Designing a minibinder for the ribosomal processing cysteine protease Prp

The target is Prp from a Clostridiaceae bacterium.

Target sequence: MIEVRVSKWGGVCSLVVEGHAGAAPKGRDIVCAAASALVYALDGTLRAFGAVVEGGLSPGRAVIRCGDNDRVRTAFLVAAVGFAQLQASYPQFVRASFEGLSC

Starting binder sequence: IFDDPLDEIIKELAEEMMEMVKEEGLESDESLLLGLEGFASAILPILKKLAEKEEEEEEEEEEEAEEAIRKAKKEVKKELRELIESIKEKG

Folding the sequences together gives this model.
Amino acid sequence: MIEVRVSKWGGVCSLVVEGHAGAAPKGRDIVCAAASALVYALDGTLRAFGAVVEGGLSPGRAVIRCGDNDRVRTAFLVAAVGFAQLQASYPQFVRASFEGLSC
Amino acid sequence: IFDDPLDEIIKELAEEMMEMVKEEGLESDESLLLGLEGFASAILPILKKLAEKEEEEEEEEEEEAEEAIRKAKKEVKKELRELIESIKEKG
């Protein structure tokens, strides 16, 4: 199962993605691939903004933290919607929680 | 996540999306956000198409398997380009 946590607190937007979907063998797990794609896209967009992005991407775990402002918050909300759609399509493989994003 | 052969394909797709946005001169914050939204919405359908093509090519087992993957990537790029043009029309 992939667990996703998207949150905002203390003026920082955070994304944490952990685990593996297990929807198919390695190399064919499109659920895991979709989650990775959302992480890459968020990271790339934040860096294109010129924002300072903290965290790390490693096997089985991704962390992205970025100082909150209107564009950063919007980018995190877009990614959150993407993970919510993924959870809706594959509820047995993805669990996503969202906190503090309505700011 | 991030320990799968698909990760290289995913990284290339994300980079090409960013390059297409820059190539079209859509470097504004709004354009970048619209691109992110489009990519996030399209990524699962695109990956499903790639997985379907990989299943067909496994039965053939030739260098054509690499070409089929290239062709699938080209189809993905085409879909991303259409998305970017849609963003341009919305402003």

All structures and outcomes here are computed predictions, and none has been measured in an experiment.

1. Problem: How does the binder edit Ile10Met, in helix 1, affect the starting design? Solution: Predicted binding is improved, and this becomes the best design so far. Methionine keeps isoleucine's contacts with target Ala33, Ala37 and Tyr40, while binder Asp7 takes over the contact with target Ser36. A flexible, unbranched side chain may fit this helical surface more easily.

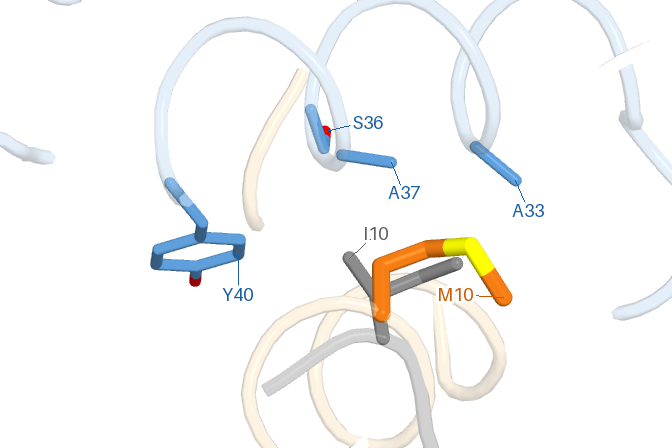
Ile10Met beside target Ala33, Ser36, Ala37 and Tyr40, with the old side chain gray, the new one orange and target residues blue. The close-ups each come from a single predicted structure, whose polar contacts are dashed; the discussion ignores those that don't recur across predictions.

2. Problem: What does Leu44His/Ala51Asn do in helix 2? Solution: Computed binding goes down, so both edits are dropped. Histidine stays against target Leu86 and Tyr90, adding a hydrogen bond to the latter, and asparagine still meets target Ile30. Binder Lys48 loses target Tyr90. Placing polar groups against hydrophobic neighbors may cost more than the hydrogen bond repays.

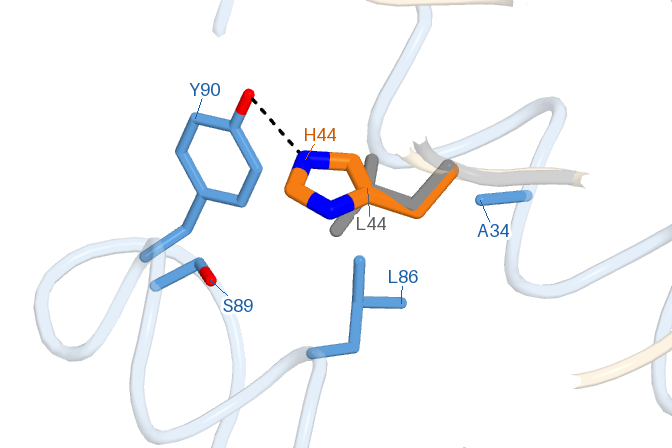
Leu44His with target Ala34, Leu86, Ser89 and Tyr90.

3. Problem: How does Ile1Trp/Ile43Phe fare? Solution: Predicted affinity falls sharply, and the variant is discarded. Binder Ile1 had rested against target Ile2 and Val17, with backbone hydrogen bonds to Gly19, His20 and Gly60, while binder Ile43 met target Ala37. The variant cannot be placed reliably, so crowding by the rings is only a guess.

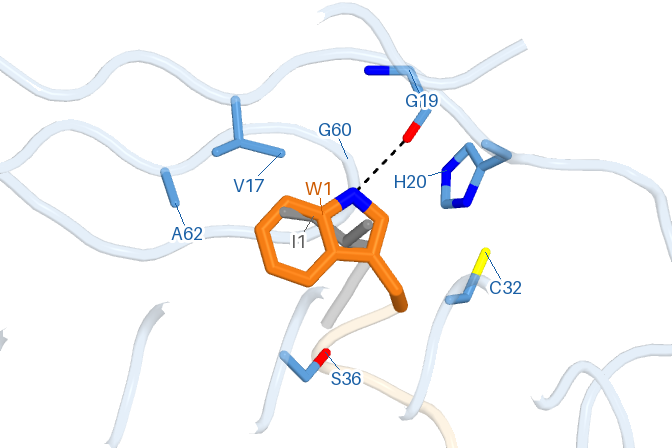
Ile1Trp among target Val17, Gly19, His20 and Gly60.

4. Problem: What follows from Ile1Pro/Met18Leu/Glu54Met? Solution: The variant is expected to be a stronger binder, and all three edits are kept. The terminal proline touches target His20 and Gly60, retaining the backbone bond to Gly60. Binder Leu18 keeps target Gly44 but loses Thr45, and binder Met54 replaces a salt bridge to target Arg28 with packing. No single edit can be credited.

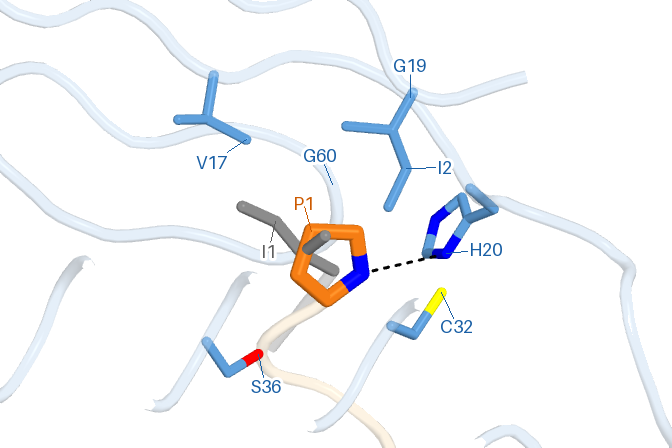
Ile1Pro with target Ile2, Val17, His20 and Gly60.

5. Problem: What is the effect of Asp7Ala/Glu61Ser? Solution: Computed binding goes up, and the pair carries forward. Binder position 7 gives up its hydrogen bond to target Ser36, and loop position 61 has no lasting contact before or after. Binder Leu6 and Ile43 gain target Ile30 and Ala34, respectively. That packing, or the reduced negative charge, may account for the gain.

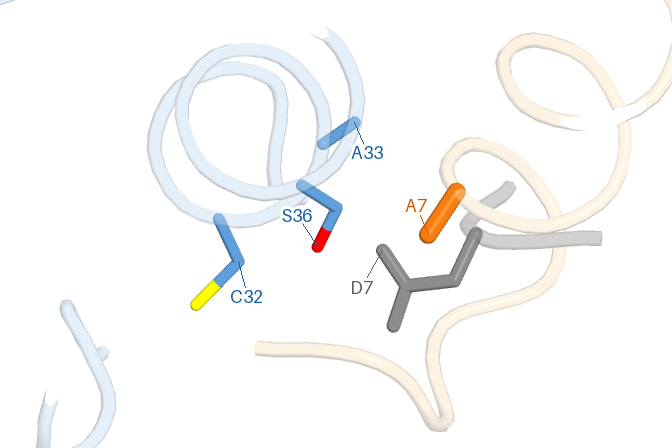
Asp7Ala near target Cys32, Ala33 and Ser36.

6. Problem: How does the design respond to Pro1Ala/Asp3Trp/Pro5Phe, near its N-terminus? Solution: The predicted effect is strongly negative, and the edits are rejected. Previously, binder Pro1 met target Ser36 and Gly60, binder Asp3 grazed target Lys26 and Pro59, and binder Pro5 lay against target Gly27. No dependable arrangement emerges for the variant, leaving lost proline rigidity and aromatic bulk as possible causes.

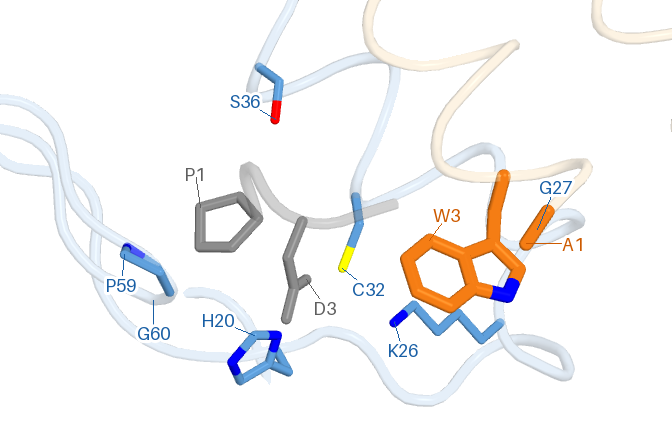
Asp3Trp and Pro1Ala, laid onto the earlier design's pose, near target Lys26, Ser36, Pro59 and Gly60.

7. Problem: What does Asp4Ser do in the N-terminal loop? Solution: Predicted binding is essentially unchanged, so aspartate stays. Serine loses the hydrogen bond to the backbone of target Gly27, and binder Glu58 loses its salt bridge to target Arg28. New contacts from binder Pro1 to target Tyr40 and Leu57 may compensate.

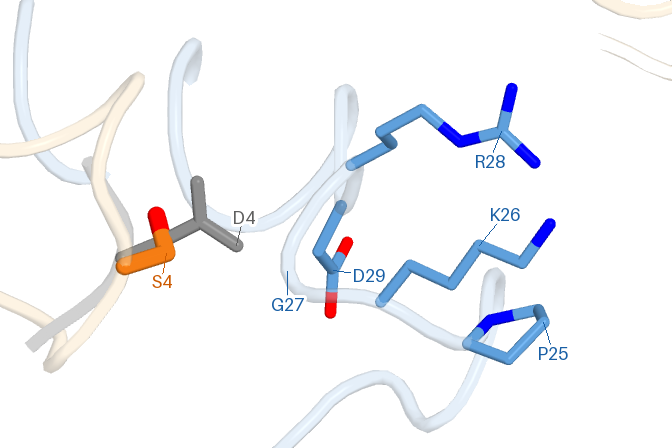
Asp4Ser beside the target loop from Pro25 to Asp29.

8. Problem: How does Met10Phe/Phe39Met compare with the best design so far? Solution: It is expected to be a weaker binder and is set aside. Binder positions 10 and 39 still touch target Ala37 and Ala41, respectively, so their contacts do not explain the result. Elsewhere, binder Glu37 parts from target Val78, and binder Glu58 stops packing against target Arg28.

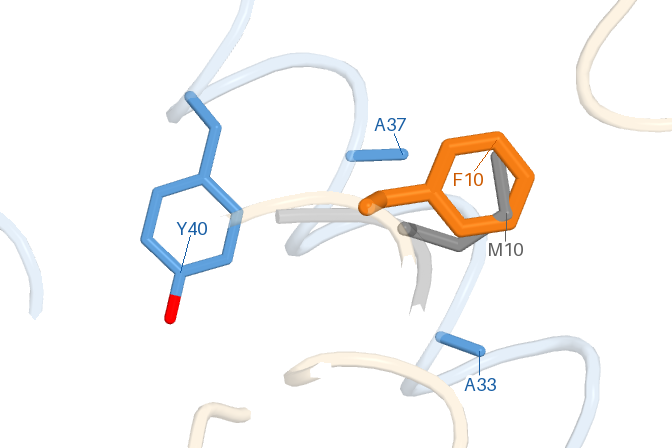
Met10Phe with target Ala33, Ala37 and Tyr40.

9. Problem: What happens with Leu6Trp/Leu47Tyr/Ala51Pro? Solution: Predicted binding is reduced, and none of the edits is kept. Binder Leu6 had nestled against target Gly27, Arg28 and Ile30, whereas tryptophan only skims that region. Tyrosine keeps target Ala34 but loses Ile30 and Ala33. Proline does reach Ile30, though it may strain helix 2.

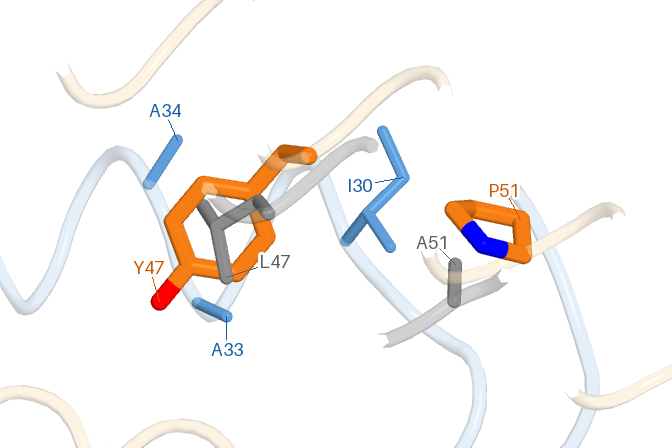
Leu47Tyr and Ala51Pro facing target Ile30, Ala33 and Ala34.

10. Problem: What comes of the loop edit Glu60Met? Solution: Predicted affinity rises, and the edit is adopted. Glutamate had no consistent partner, while methionine's backbone forms a hydrogen bond to target Arg28. Binder Met10 also regains target Ala33. Since the new bond uses the backbone, the side chain may act indirectly, through the loop's shape or charge.

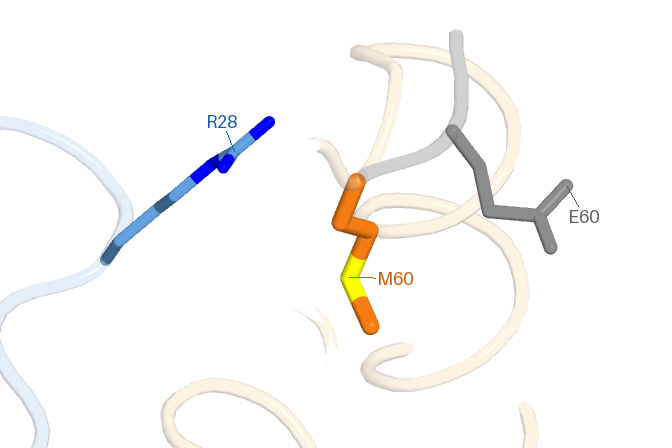
Glu60Met near target Arg28, with the old binder laid onto the new pose.

11. Problem: How does Asp3His/Leu47Thr/Leu50Ile perform? Solution: Computed binding goes down, leaving the best design so far in place. Histidine loses aspartate's contact with target Pro59. Threonine retains target Ile30 but loses Ala33 and Ala34, and binder position 50 lets go of target Ile30. Both helix 2 replacements are beta-branched, which may hinder their reach and destabilize the helix.

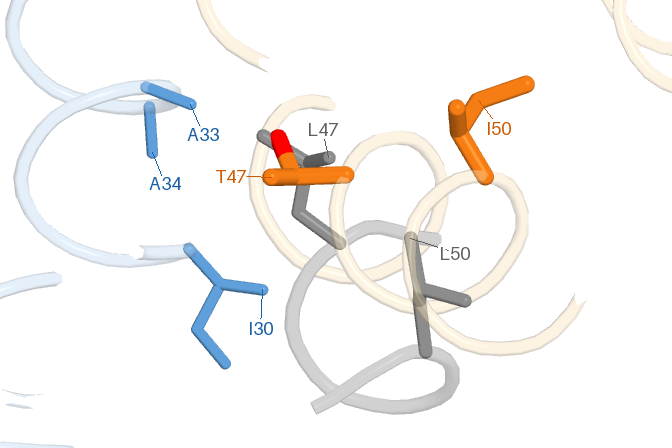
Leu47Thr and Leu50Ile with target Ile30, Ala33 and Ala34.

12. Problem: What does Leu33Pro/Ile43Val/Leu50Phe do along helix 2? Solution: Predicted affinity falls steeply, and the variant is dropped. Binder Leu33 had spanned target Phe49, Thr74 and Ala75, but proline reaches only Thr74. Valine keeps target Ala37 and adds Ala34, while phenylalanine loses target Ile30. Proline's missing backbone NH could disrupt the helix, although this variant does not isolate its effect.

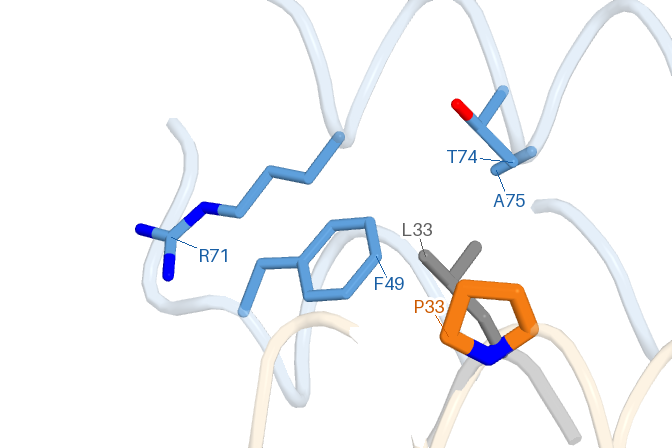
Leu33Pro among target Phe49, Arg71, Thr74 and Ala75.

13. Problem: What is the result of Phe2Tyr/Leu50Phe? Solution: The predicted effect is negative, so neither edit stays. Binder position 2 moves from target Ser36 to Gly19, His20, Cys32 and Gly60, hydrogen bonding to the backbone of Gly19. Binder Phe50 only brushes target Ile30, where leucine sat snugly. Either the repositioning or the looser packing could be responsible.

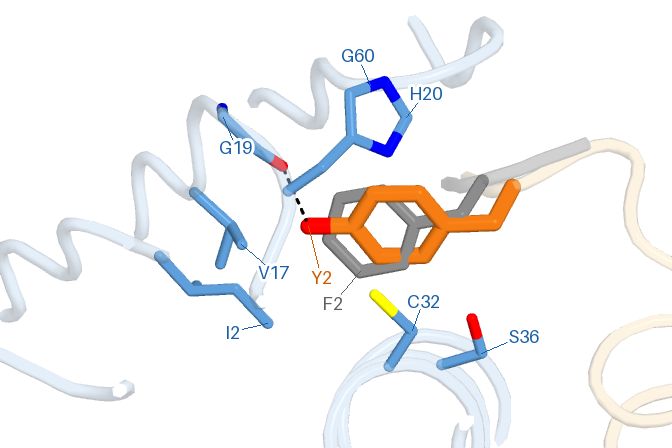
Phe2Tyr with target Gly19, His20, Cys32, Ser36 and Gly60.

14. Problem: How does Pro1Tyr/Glu62Gln affect the design? Solution: Predicted binding is reduced, and the pair is discarded. Tyrosine touches target Ser36, Tyr40 and Gly60 but lacks proline's backbone hydrogen bond to Gly60. Glutamine, in helix 3, loses a faint contact with target Arg28. A large ring may displace the binder's terminus, which would also fit the variant containing Ile1Trp.

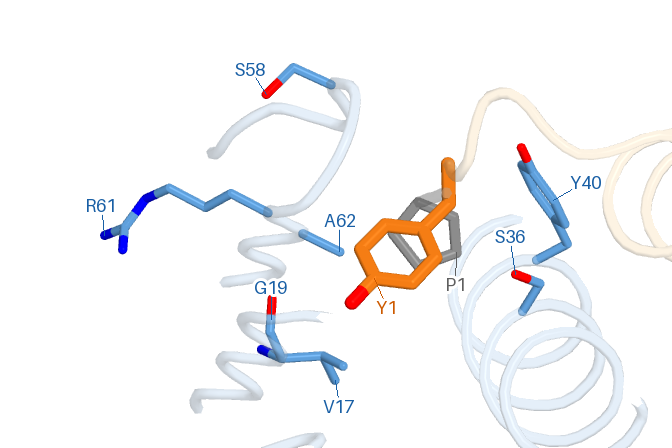
Pro1Tyr near target Val17, Gly19, Ser36 and Tyr40.

15. Problem: What does Phe2Leu/Glu52Lys change? Solution: Computed binding goes up, and both edits are retained. Where phenylalanine met only target Ser36, leucine also reaches Tyr40, Leu57 and Ser58, and its backbone hydrogen bonds to Ser36. Binder position 52 has no persistent target contact in either form. A better leucine fit is plausible, but the charge reversal may contribute.

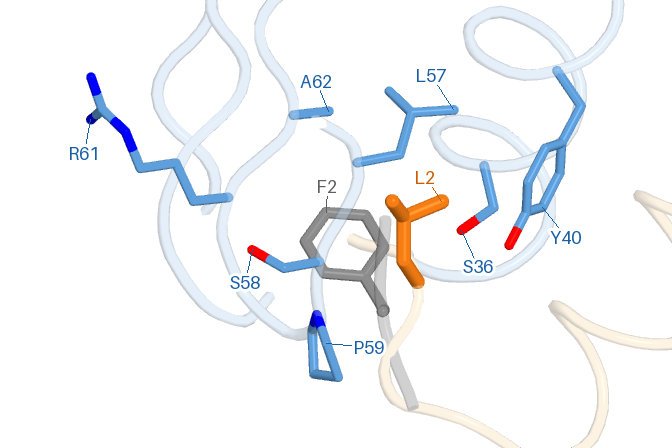
Phe2Leu with target Ser36, Tyr40, Leu57 and Ser58.

16. Problem: How does Leu47Ile fare in helix 2? Solution: Predicted affinity falls, so leucine stays. Isoleucine keeps target Ile30 and Ala34 but loses Ala33, and binder Leu44 loses target Gln85 and Leu86. The two side chains are isomers, which suggests that shape matters here. Tyrosine and threonine at this position also missed target Ala33.

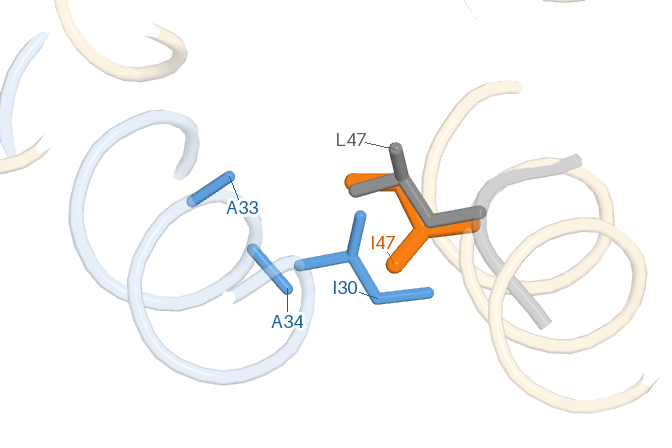
Leu47Ile facing target Ile30, Ala33 and Ala34.

The overall best design is variant 15, which carries Ile1Pro/Phe2Leu/Asp7Ala/Ile10Met/Met18Leu/Glu52Lys/Glu54Met/Glu60Met/Glu61Ser. It is expected to be a much stronger binder than the start, and its interface is modelled with confidence.

Final binder sequence: PLDDPLAEIMKELAEEMLEMVKEEGLESDESLLLGLEGFASAILPILKKLAKKMEEEEEMSEEEAEEAIRKAKKEVKKELRELIESIKEKG

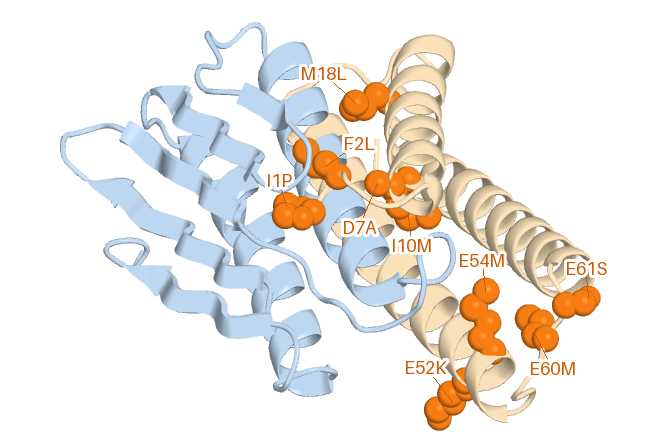
The final complex, with the target pale blue, the binder pale orange and side chains that differ from the start as orange spheres.

Against this target, the predictions favor a largely hydrophobic face on two helices. In helix 2, binder Leu32, Leu33 and Leu36 cover the region around target Thr45, Phe49 and Ala75, flanked by a salt bridge from binder Asp29 to target Arg71. Binder Phe39 and Ile43 meet target Ala37, binder Leu44 meets target Leu86, and binder Leu47 and Leu50 gather around target Ile30. Helix 1 contributes Leu6, Met10 and Leu18. Single edits support methionine over isoleucine at binder position 10, leucine over isoleucine at 47 and methionine over glutamate at 60.

With less certainty, the predictions favor a compact Pro1 whose backbone bonds to target Gly60, an aliphatic binder Leu2 beside target Tyr40 and Leu57, and uncharged residues at binder positions 7, 54 and 61. On the evidence of combined edits, they disfavor aromatic rings at binder positions 1, 6, 10, 47 and 50, prolines within helix 2, and polar replacements for Leu44 or Leu47.